Researcher: The target is a DUF4259 domain-containing protein from Streptosporangiaceae. Its site spans helices and loops, mixing leucines and tryptophans with many acidic side chains. The binder is a helical minibinder of 78 residues.

Target: MGAWGAGPLDNDAAGDLLLELEQARVEDLPDLLRSKFGCVIGVQGELDSWETEQALAAAALVAYCLAAQRGHPLELDEDLEPIRLEVTEELRHQAEQTIRRALMPENNEWYDLWTQSNKIDEAEAELKPYLRILSSA

Starting binder: QSIARALFERNPQLPEYREMRLQVLDVLDELANGADVEESLRKLREIREEYGEEHAGGIAHAFKQLGEVVRARDEAAQ

Folding the sequences together gives this model.
């Protein structure tokens, strides 16, 4: 799996997403993130593990941006300038639904792989803080 | 300056992956533009050797992408 931790930013797929974001224009960031969520939300058939990990990393970033937008930046980046991504209701909702779909075991390679490594409980626990941010007003 | 750069600086595994991934992308681009398949495979194996087990997932993904590029080239040649 190429993971060095159970969190959504602790893997190579997340690193690949971050590289894409680094190279993207600021005005294209919402569409890039939405395209990642589109690999999970509404997908018929089995979720791909790599695409799901990228989408979960994207959802974590949306949660980070939303927390900063609300004046409560996540602790790990307290010294950084607020991110210049405006989190709209649509983007918040898509990020939330991405996490909720990934945690449903049906037709889900991502879930299967974490389960097979005996670390699905850790992976779920790492996602809960982001889900809490995304689902609160 | 983007959120991606800030996060790369806070997690040392991510800057290392970034370095590896940029090399992989160069190999894939060269392959898409007609480079020899066996030479591209050799380059990916060298990258795998350099970055090791910590990035096995990203390396596996790179080999999958190489196969996709080769398949696309073969289909275009038909």
């Amino acid at each position: 799996m190429g993971a060095w931790g159970a969190g959504p930013l602790d893997n190579d797929a997340a690193g690949d997403l971050l590289l894409e974001l680094e190279q993207a224009r600021v005005e294209d960031l919402p569409d890039l993130l939405r395209s990642k969520f589109g690999c999970v939300i509404g997908v018929q058939g089995e979720l791909d593990s790599w695409e799901t990990e990228q989408a979960l990393a994207a959802a974590a970033l949306v949660a980070y941006c939303l927390a900063a937008q609300r004046g409560h930046p996540l602790e790990l980046d307290e010294d950084l300038e607020p991110i210049r991504l405006e989190v709209t209701e649509e983007l918040r909702h898509q990020a939330e639904q991405t996490i909720r779909r990934a945690l449903m075991p049906e037709n889900n390679e991502w879930y299967d792989l974490w389960t097979q490594s005996n670390k699905i409980d850790e992976a779920e626990a790492e996602l809960k803080p982001y889900l809490r941010i995304l689902s609160s007003a | 300056q983007s959120i991606a750069r800030a996060l790369f600086e806070r997690n040392p595994q991510l800057p290392e992956y970034r370095e590896m991934r940029l090399q992989v992308l160069d190999v894939l681009d060269e392959l898409a533009n007609g480079a020899d398949v066996e030479e591209s495979l050799r380059k990916l194996r060298e990258i795998r050797e350099e970055y090791g087990e910590e990035h096995a997932g990203g390396i596996a993904h790179a080999f999958k992408q190489l196969g996709e590029v080769v398949r696309a080239r073969d289909e275009a040649a038909q």

Modeller: The structures and binding effects here are all computed predictions, so experiments might show something different. Each variant is compared with the baseline, the best design so far.

Researcher: In binder helix 2, L14 rests on target W4 and L18, and Y17 on target D12, G15 and D16. Would L14M/Y17A disrupt binding?

Modeller: No, predicted binding looks undisturbed, and the baseline stays. M14 keeps the leucine's partners and adds target G15, while A17 meets only target W4. Binder F8 also loses target L19. The flexible methionine may partly make up for the missing ring.

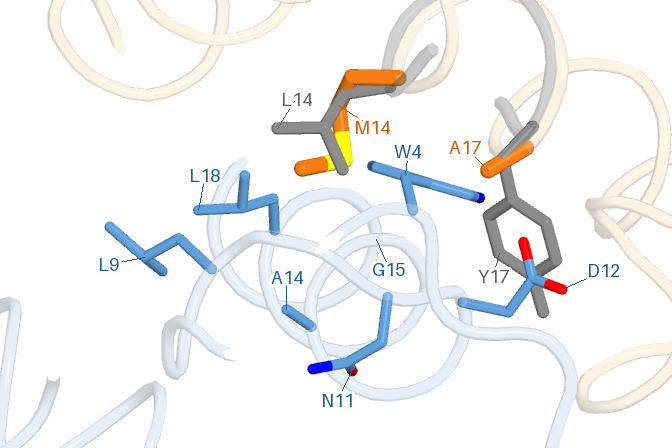
L14M/Y17A near target W4, D12, G15 and L18, with old side chains gray, new ones orange and target residues blue. Dashes in these pictures mark polar contacts in a single prediction; the text counts only contacts that most of the models share.

Researcher: Binder D36 sits in a loop with no lasting target contact. Does the D36S variant bind more tightly than the baseline?

Modeller: No, modelled binding is essentially unchanged. Serine makes no lasting contact either, so this position is probably too remote to matter.

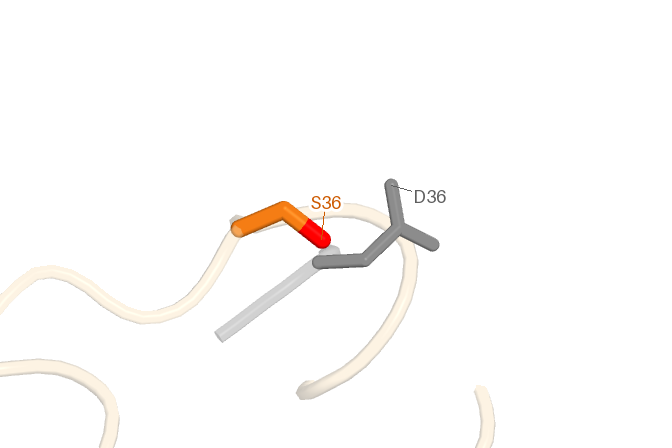
D36S, with no target residue near enough to draw.

Researcher: Binder R21, in helix 2, lies against target D16 and L19 and forms a salt bridge with that aspartate. Can I order R21P without worrying about losing binding?

Modeller: No, predicted binding drops sharply, and the binder can't be placed reliably on the target. Proline lacks the backbone NH that a helix needs for hydrogen bonding, so it probably distorts a helix carrying several interface residues.

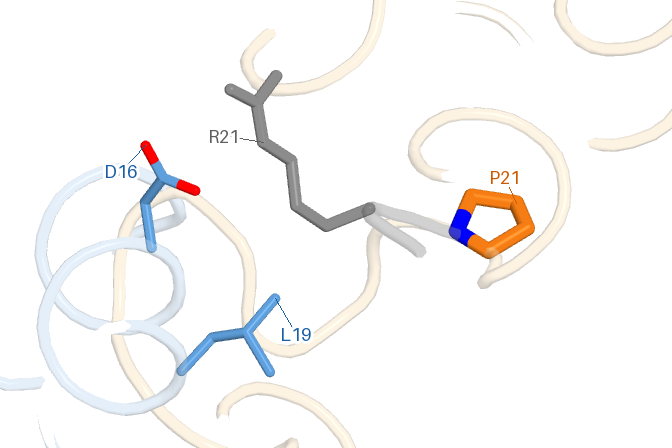
R21P laid onto the earlier design's pose, beside target D16 and L19.

Researcher: Binder R10, in helix 1, forms a salt bridge with target D77, and binder L14 touches target W4 and L18. Would you expect R10N/L14Y to help engagement?

Modeller: No, computed engagement seems unaffected. N10 only grazes target D77. Y14 keeps the old contacts, adds target G15 and hydrogen-bonds to the backbone of target L9, while binder Y17 gains target W4. These gains may offset the lost bridge, or neither change may matter much.

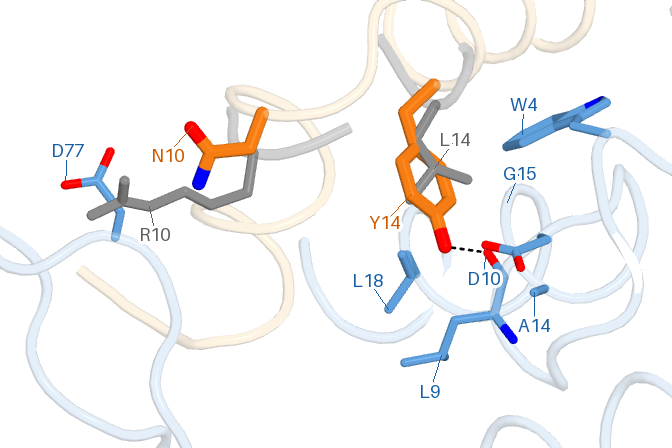
R10N/L14Y with target W4, L9, G15, L18 and D77.

Researcher: Binder I3, in helix 1, nestles against target L61, Y64 and I83. Would I3A disrupt binding?

Modeller: No, binding looks intact in the prediction. Alanine just brushes target E81, P82 and I83, and binder F8 and H55 lose target L19 and W4, respectively. The contacts don't explain why this costs so little.

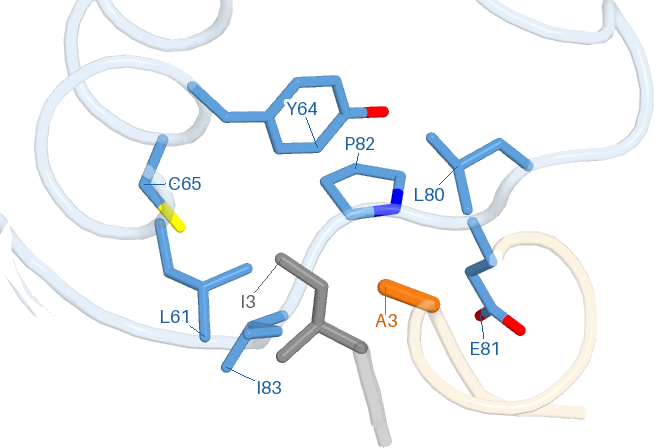
I3A among target L61, Y64, E81, P82 and I83.

Researcher: Binder loop residue H55 sits against target W4 and D12, hydrogen-bonding to the latter. Does H55R bind more tightly than the baseline?

Modeller: No, predicted binding is far weaker, with no trustworthy bound arrangement to read contacts from. Arginine might seem a natural partner for aspartate, but the compact histidine ring probably provides a fit and bonding geometry that the longer side chain can't reproduce.

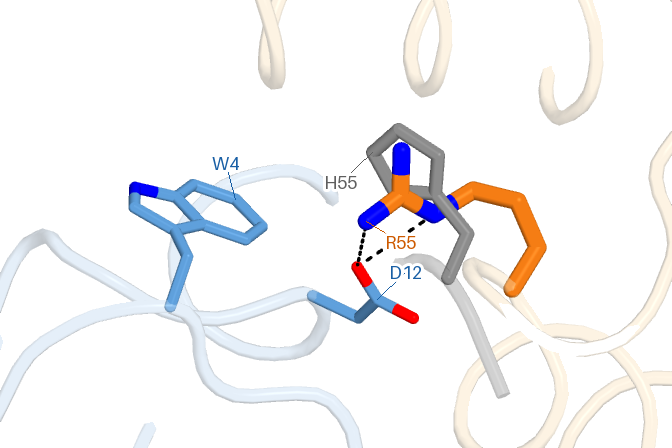
H55R beside target W4 and D12.

Researcher: In binder helix 1, L7 touches target L9 and L18, and R10 pairs with target D77. Binder G57, in helix 4, skims target M1, G2, D12 and W50. Can I order L7I/R10H/G57R without losing binding?

Modeller: Yes, binding is expected to hold steady. I7 adds target L61, and H10 trades the bridge for contact with target L76. R57 lies along target M1, G2 and W50, hydrogen-bonds to target S49 and pairs with target E53. The cost of immobilizing and desolvating an arginine may cancel such gains. The starting design remains the baseline.

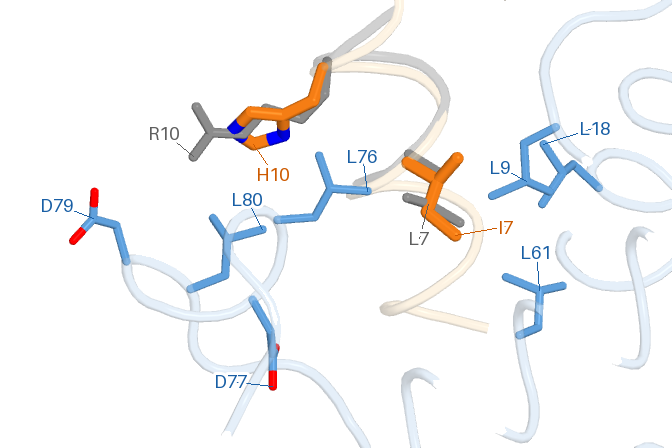
L7I and R10H with target L9, L18, L61, L76 and D77.

Researcher: Binder R5, in helix 1, has no regular target partner, and binder G57 has only those glancing contacts. Would you expect R5Y/G57S to help engagement?

Modeller: Yes, it is predicted to help, and this variant becomes the baseline. Y5 leans on target E22 and S57 hydrogen-bonds to target D12, though binder F8 loses target L19. Replacing glycine may also steady helix 4, but neither swap can take the credit alone.

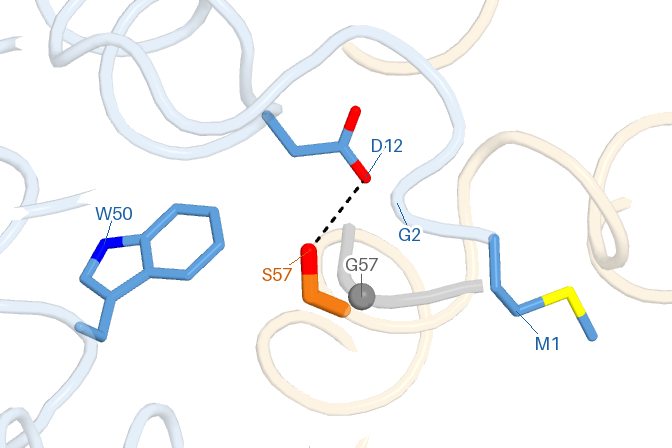
G57S with target M1, G2, D12 and W50.

Researcher: Binder Q13, in helix 2, touches target W4, while binder R21 bridges to target D16 and contacts target L19. Would Q13R/R21W disrupt binding?

Modeller: No, modelled binding looks undisturbed. R13 stays on target W4, and W21 hardly reaches target D16. Binder L7 gains target L80, and binder F8 and Y17 pick up target L19 as binder L22 lets go. The bridge thus seems dispensable, which supports backbone distortion as the trouble with proline.

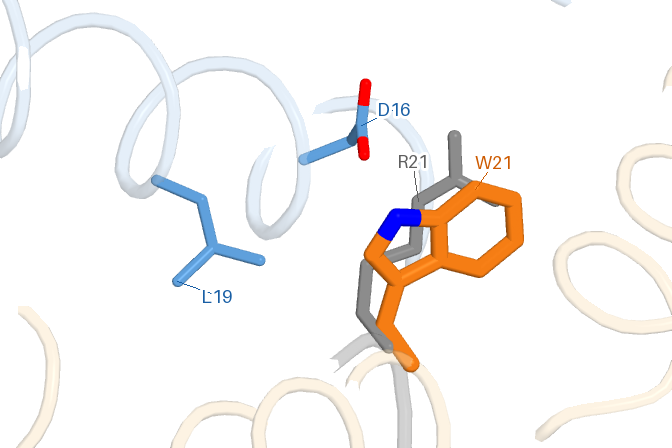
R21W beside target D16 and L19.

Researcher: Binder I3 now touches target Y64 and I83. Binder L25, in helix 2, grazes target L19, and binder A56, in helix 4, grazes target D12. Does I3W/L25F/A56N bind more tightly than the baseline?

Modeller: No, computed binding is weaker. W3 meets target L21, L61 and I83, F25 has no stable contact, and N56 still only skims target D12. Binder F8 and S57 gain contacts, but binder L7, L14 and L22 lose target L9, L18 and L19, respectively. The bulky tryptophan may shift the binder, though any of these swaps could be responsible.

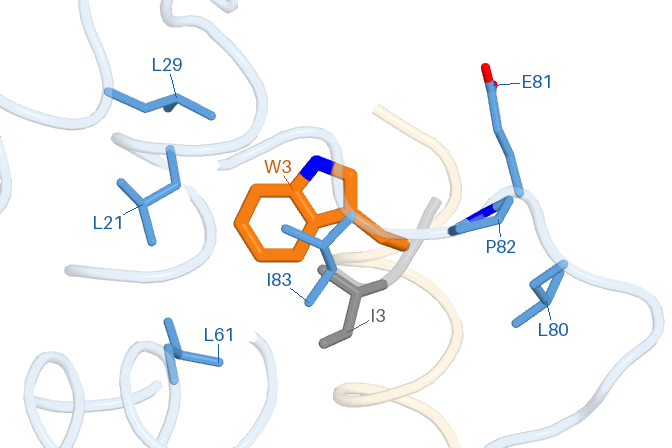
I3W among target L21, L61 and I83.

Researcher: Binder Q13 rests on target W4. Can I order Q13R alone without worrying about binding?

Modeller: Yes, predicted binding holds steady. Arginine also lies on that tryptophan, while binder L7 loses target L9 and binder R21 sits less snugly against target D16. Glutamine and arginine probably cover the ring about equally well.

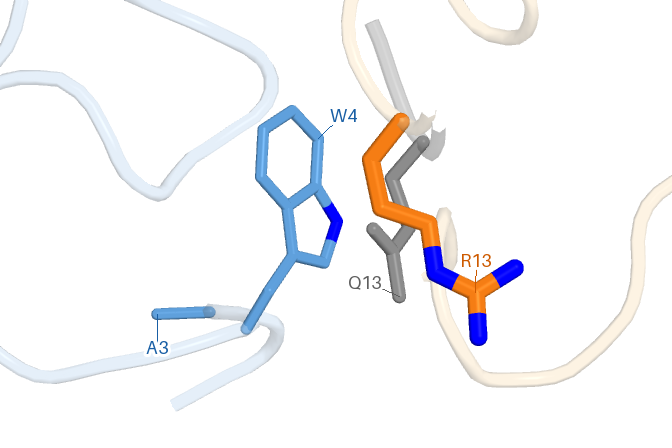
Q13R beside target A3 and W4.

Researcher: Binder F8, in helix 1, contacts target L18. Would you expect F8W to help engagement?

Modeller: No, engagement seems unaffected in the prediction. W8 covers target G15, L18 and L19 and hydrogen-bonds to target E22, but binder R18 loses target L19. The larger ring appears to fit, perhaps at its neighbor's expense.

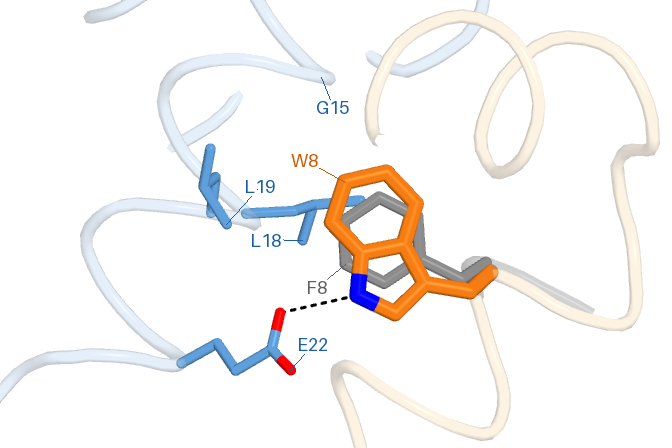
F8W with target G15, L18, L19 and E22.

Researcher: In this baseline, binder R10 forms its salt bridge with target E75. Would R10K disrupt binding?

Modeller: No, computed binding stays about level. K10 rests on target L76, and binder I3, A4 and F8 gain target L80, E22 and L19, respectively. Since the bridge switches partners, and variants with asparagine, histidine or lysine manage without it, it probably contributes little.

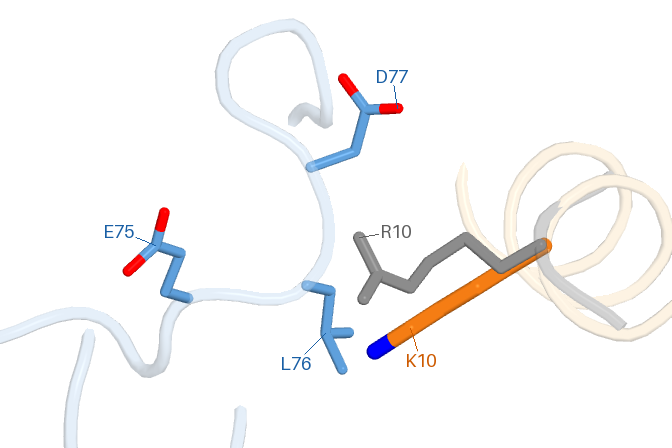
R10K near target E75, L76 and D77.

Researcher: Binder F8 has its ring against target L18. Does F8L bind more tightly than the baseline?

Modeller: No, binding is predicted to weaken. Leucine holds no steady contact with the target. Being hydrophobic is apparently not enough here, and the reach and broad face of phenylalanine or tryptophan may be what counts.

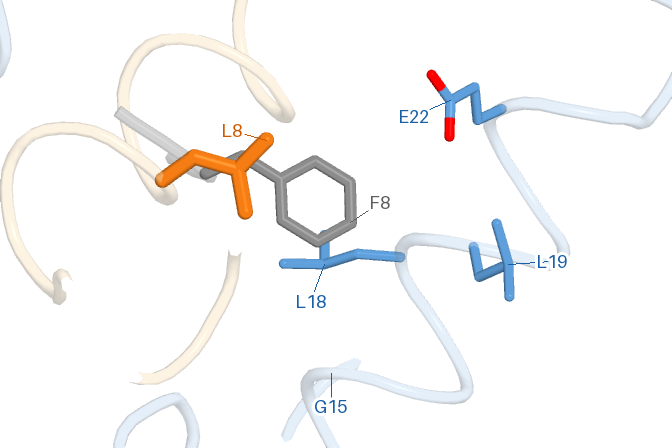
F8L with target G15, L18, L19 and E22.

Researcher: In binder helix 2, Q13 touches target W4 and L22 touches target L19. Binder E46, in helix 3, has no lasting target contact. Can I order Q13R/L22K/E46A without losing binding?

Modeller: Yes, binding is expected to improve, and these swaps join R5Y/G57S in the baseline. R13 stays on target W4, while K22 and A46 have no regular target partner. Binder Y17 gains target L19, binder R21 loosens against target D16, and binder S57 loses its hydrogen bond to target D12.

Those contacts don't explain the gain. Each swap makes the binder more positive, which may suit this acidic target. Q13R alone is neutral, so at least one of the others seems necessary.

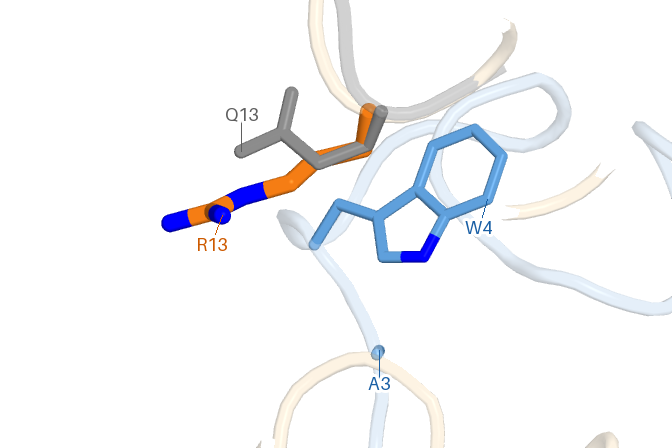
Q13R next to target A3 and W4.

Researcher: Binder A72, in helix 4, makes no persistent target contact. Would you expect A72R to help engagement?

Modeller: No, modelled engagement seems unaffected. Arginine finds no partner either. If positive charge helps, its location probably matters.

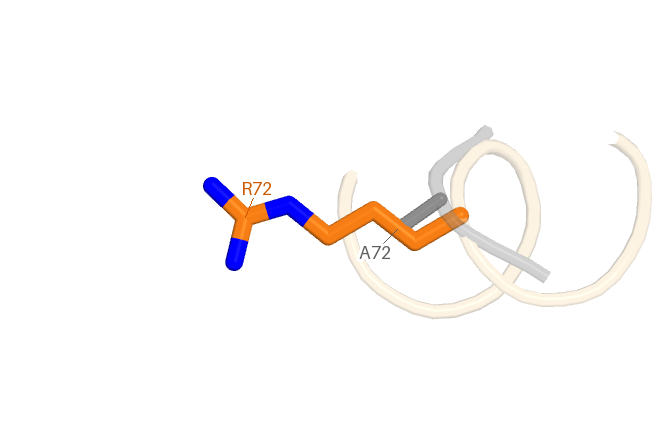
A72R, with no target residue close enough to show.

Researcher: Binder F8 now lies across target L18, L19 and E22. Would F8H disrupt binding?

Modeller: Yes, predicted binding is weakened. Histidine keeps none of those contacts, and binder L14 and H55 both lose target W4. Although aromatic, its ring is smaller and more polar, likely a poor match for the leucine surface.

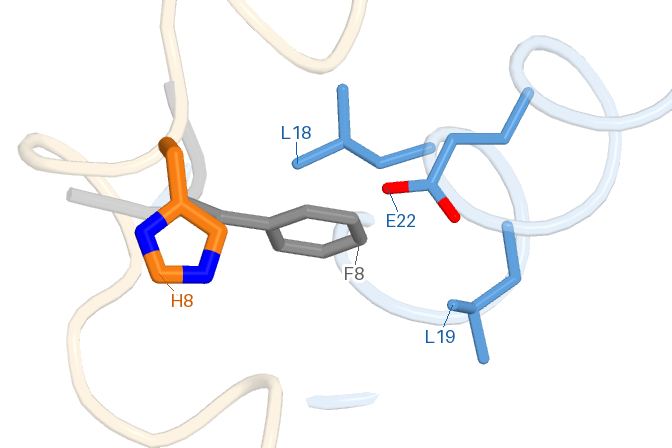
F8H beside target L18, L19 and E22.

Researcher: Binder R18, in helix 2, rests on target L19 and forms a salt bridge with target E22. Does R18D bind more tightly than the baseline?

Modeller: No, modelled binding is weaker. Aspartate still touches target L19, but the bridge is gone and binder F8 loses target L18. Reversing the charge probably turns attraction to the glutamate into repulsion.

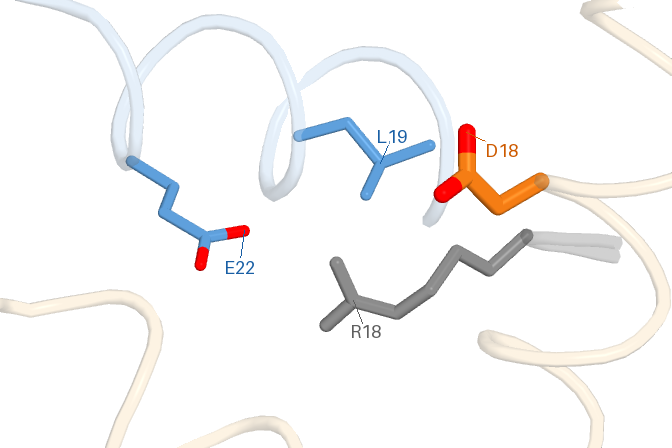
R18D beside target L19 and E22.

Researcher: Binder A4, in helix 1, only just reaches target L18. Can I order A4I without worrying about losing binding?

Modeller: Yes, predicted binding improves, and the swap is kept. Isoleucine fits against target L18, L21, E22 and I83, and binder I3 gains a backbone-to-backbone hydrogen bond with target E81. The larger side chain likely fills a mostly hydrophobic hollow that alanine leaves open.

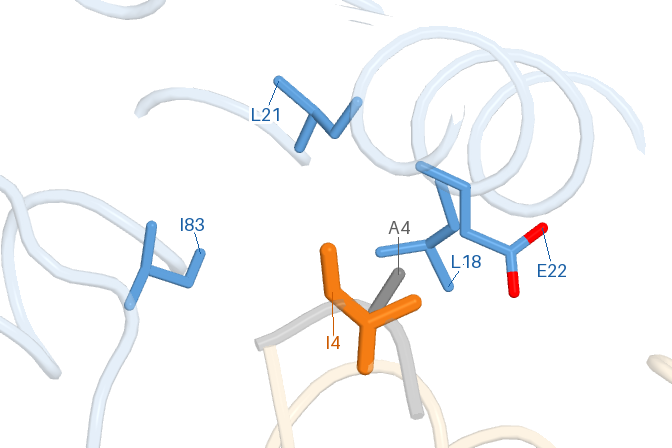
A4I among target L18, L21, E22 and I83.

Researcher: Which design is best overall?

Modeller: The one carrying A4I/R5Y/Q13R/L22K/E46A/G57S. It is predicted to bind far better than the start, with a confidently modelled interface.

Final binder: QSIIYALFERNPRLPEYREMRKQVLDVLDELANGADVEESLRKLRAIREEYGEEHASGIAHAFKQLGEVVRARDEAAQ

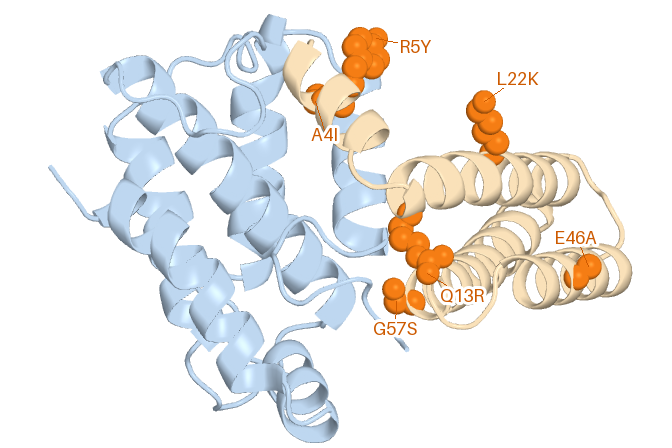
The final complex, with the target pale blue, the binder pale orange and side chains that differ from the start as orange spheres.

Researcher: What does this target want from a binder?

Modeller: The predictions favor hydrophobic cover around target L18 and L19. On the binder, that means isoleucine at position 4 and a large aromatic ring at 8, either phenylalanine or tryptophan, supported by an aliphatic residue at 7 and a sizeable hydrophobic one at 14.

They also favor keeping binder H55 against target W4 and D12, and binder R18 paired with target E22. A more positive binder may help, though added charge at 72 makes no evident difference. Binder positions 10, 13, 17 and 21 are more forgiving, and position 3 tolerates alanine. Y5 and S57 help as a pair, yet neither keeps a steady contact in the final complex.

The predictions argue against proline within helix 2 at position 21, arginine at 55, aspartate at 18, leucine or histidine at 8, and the bulkier I3W/L25F/A56N combination.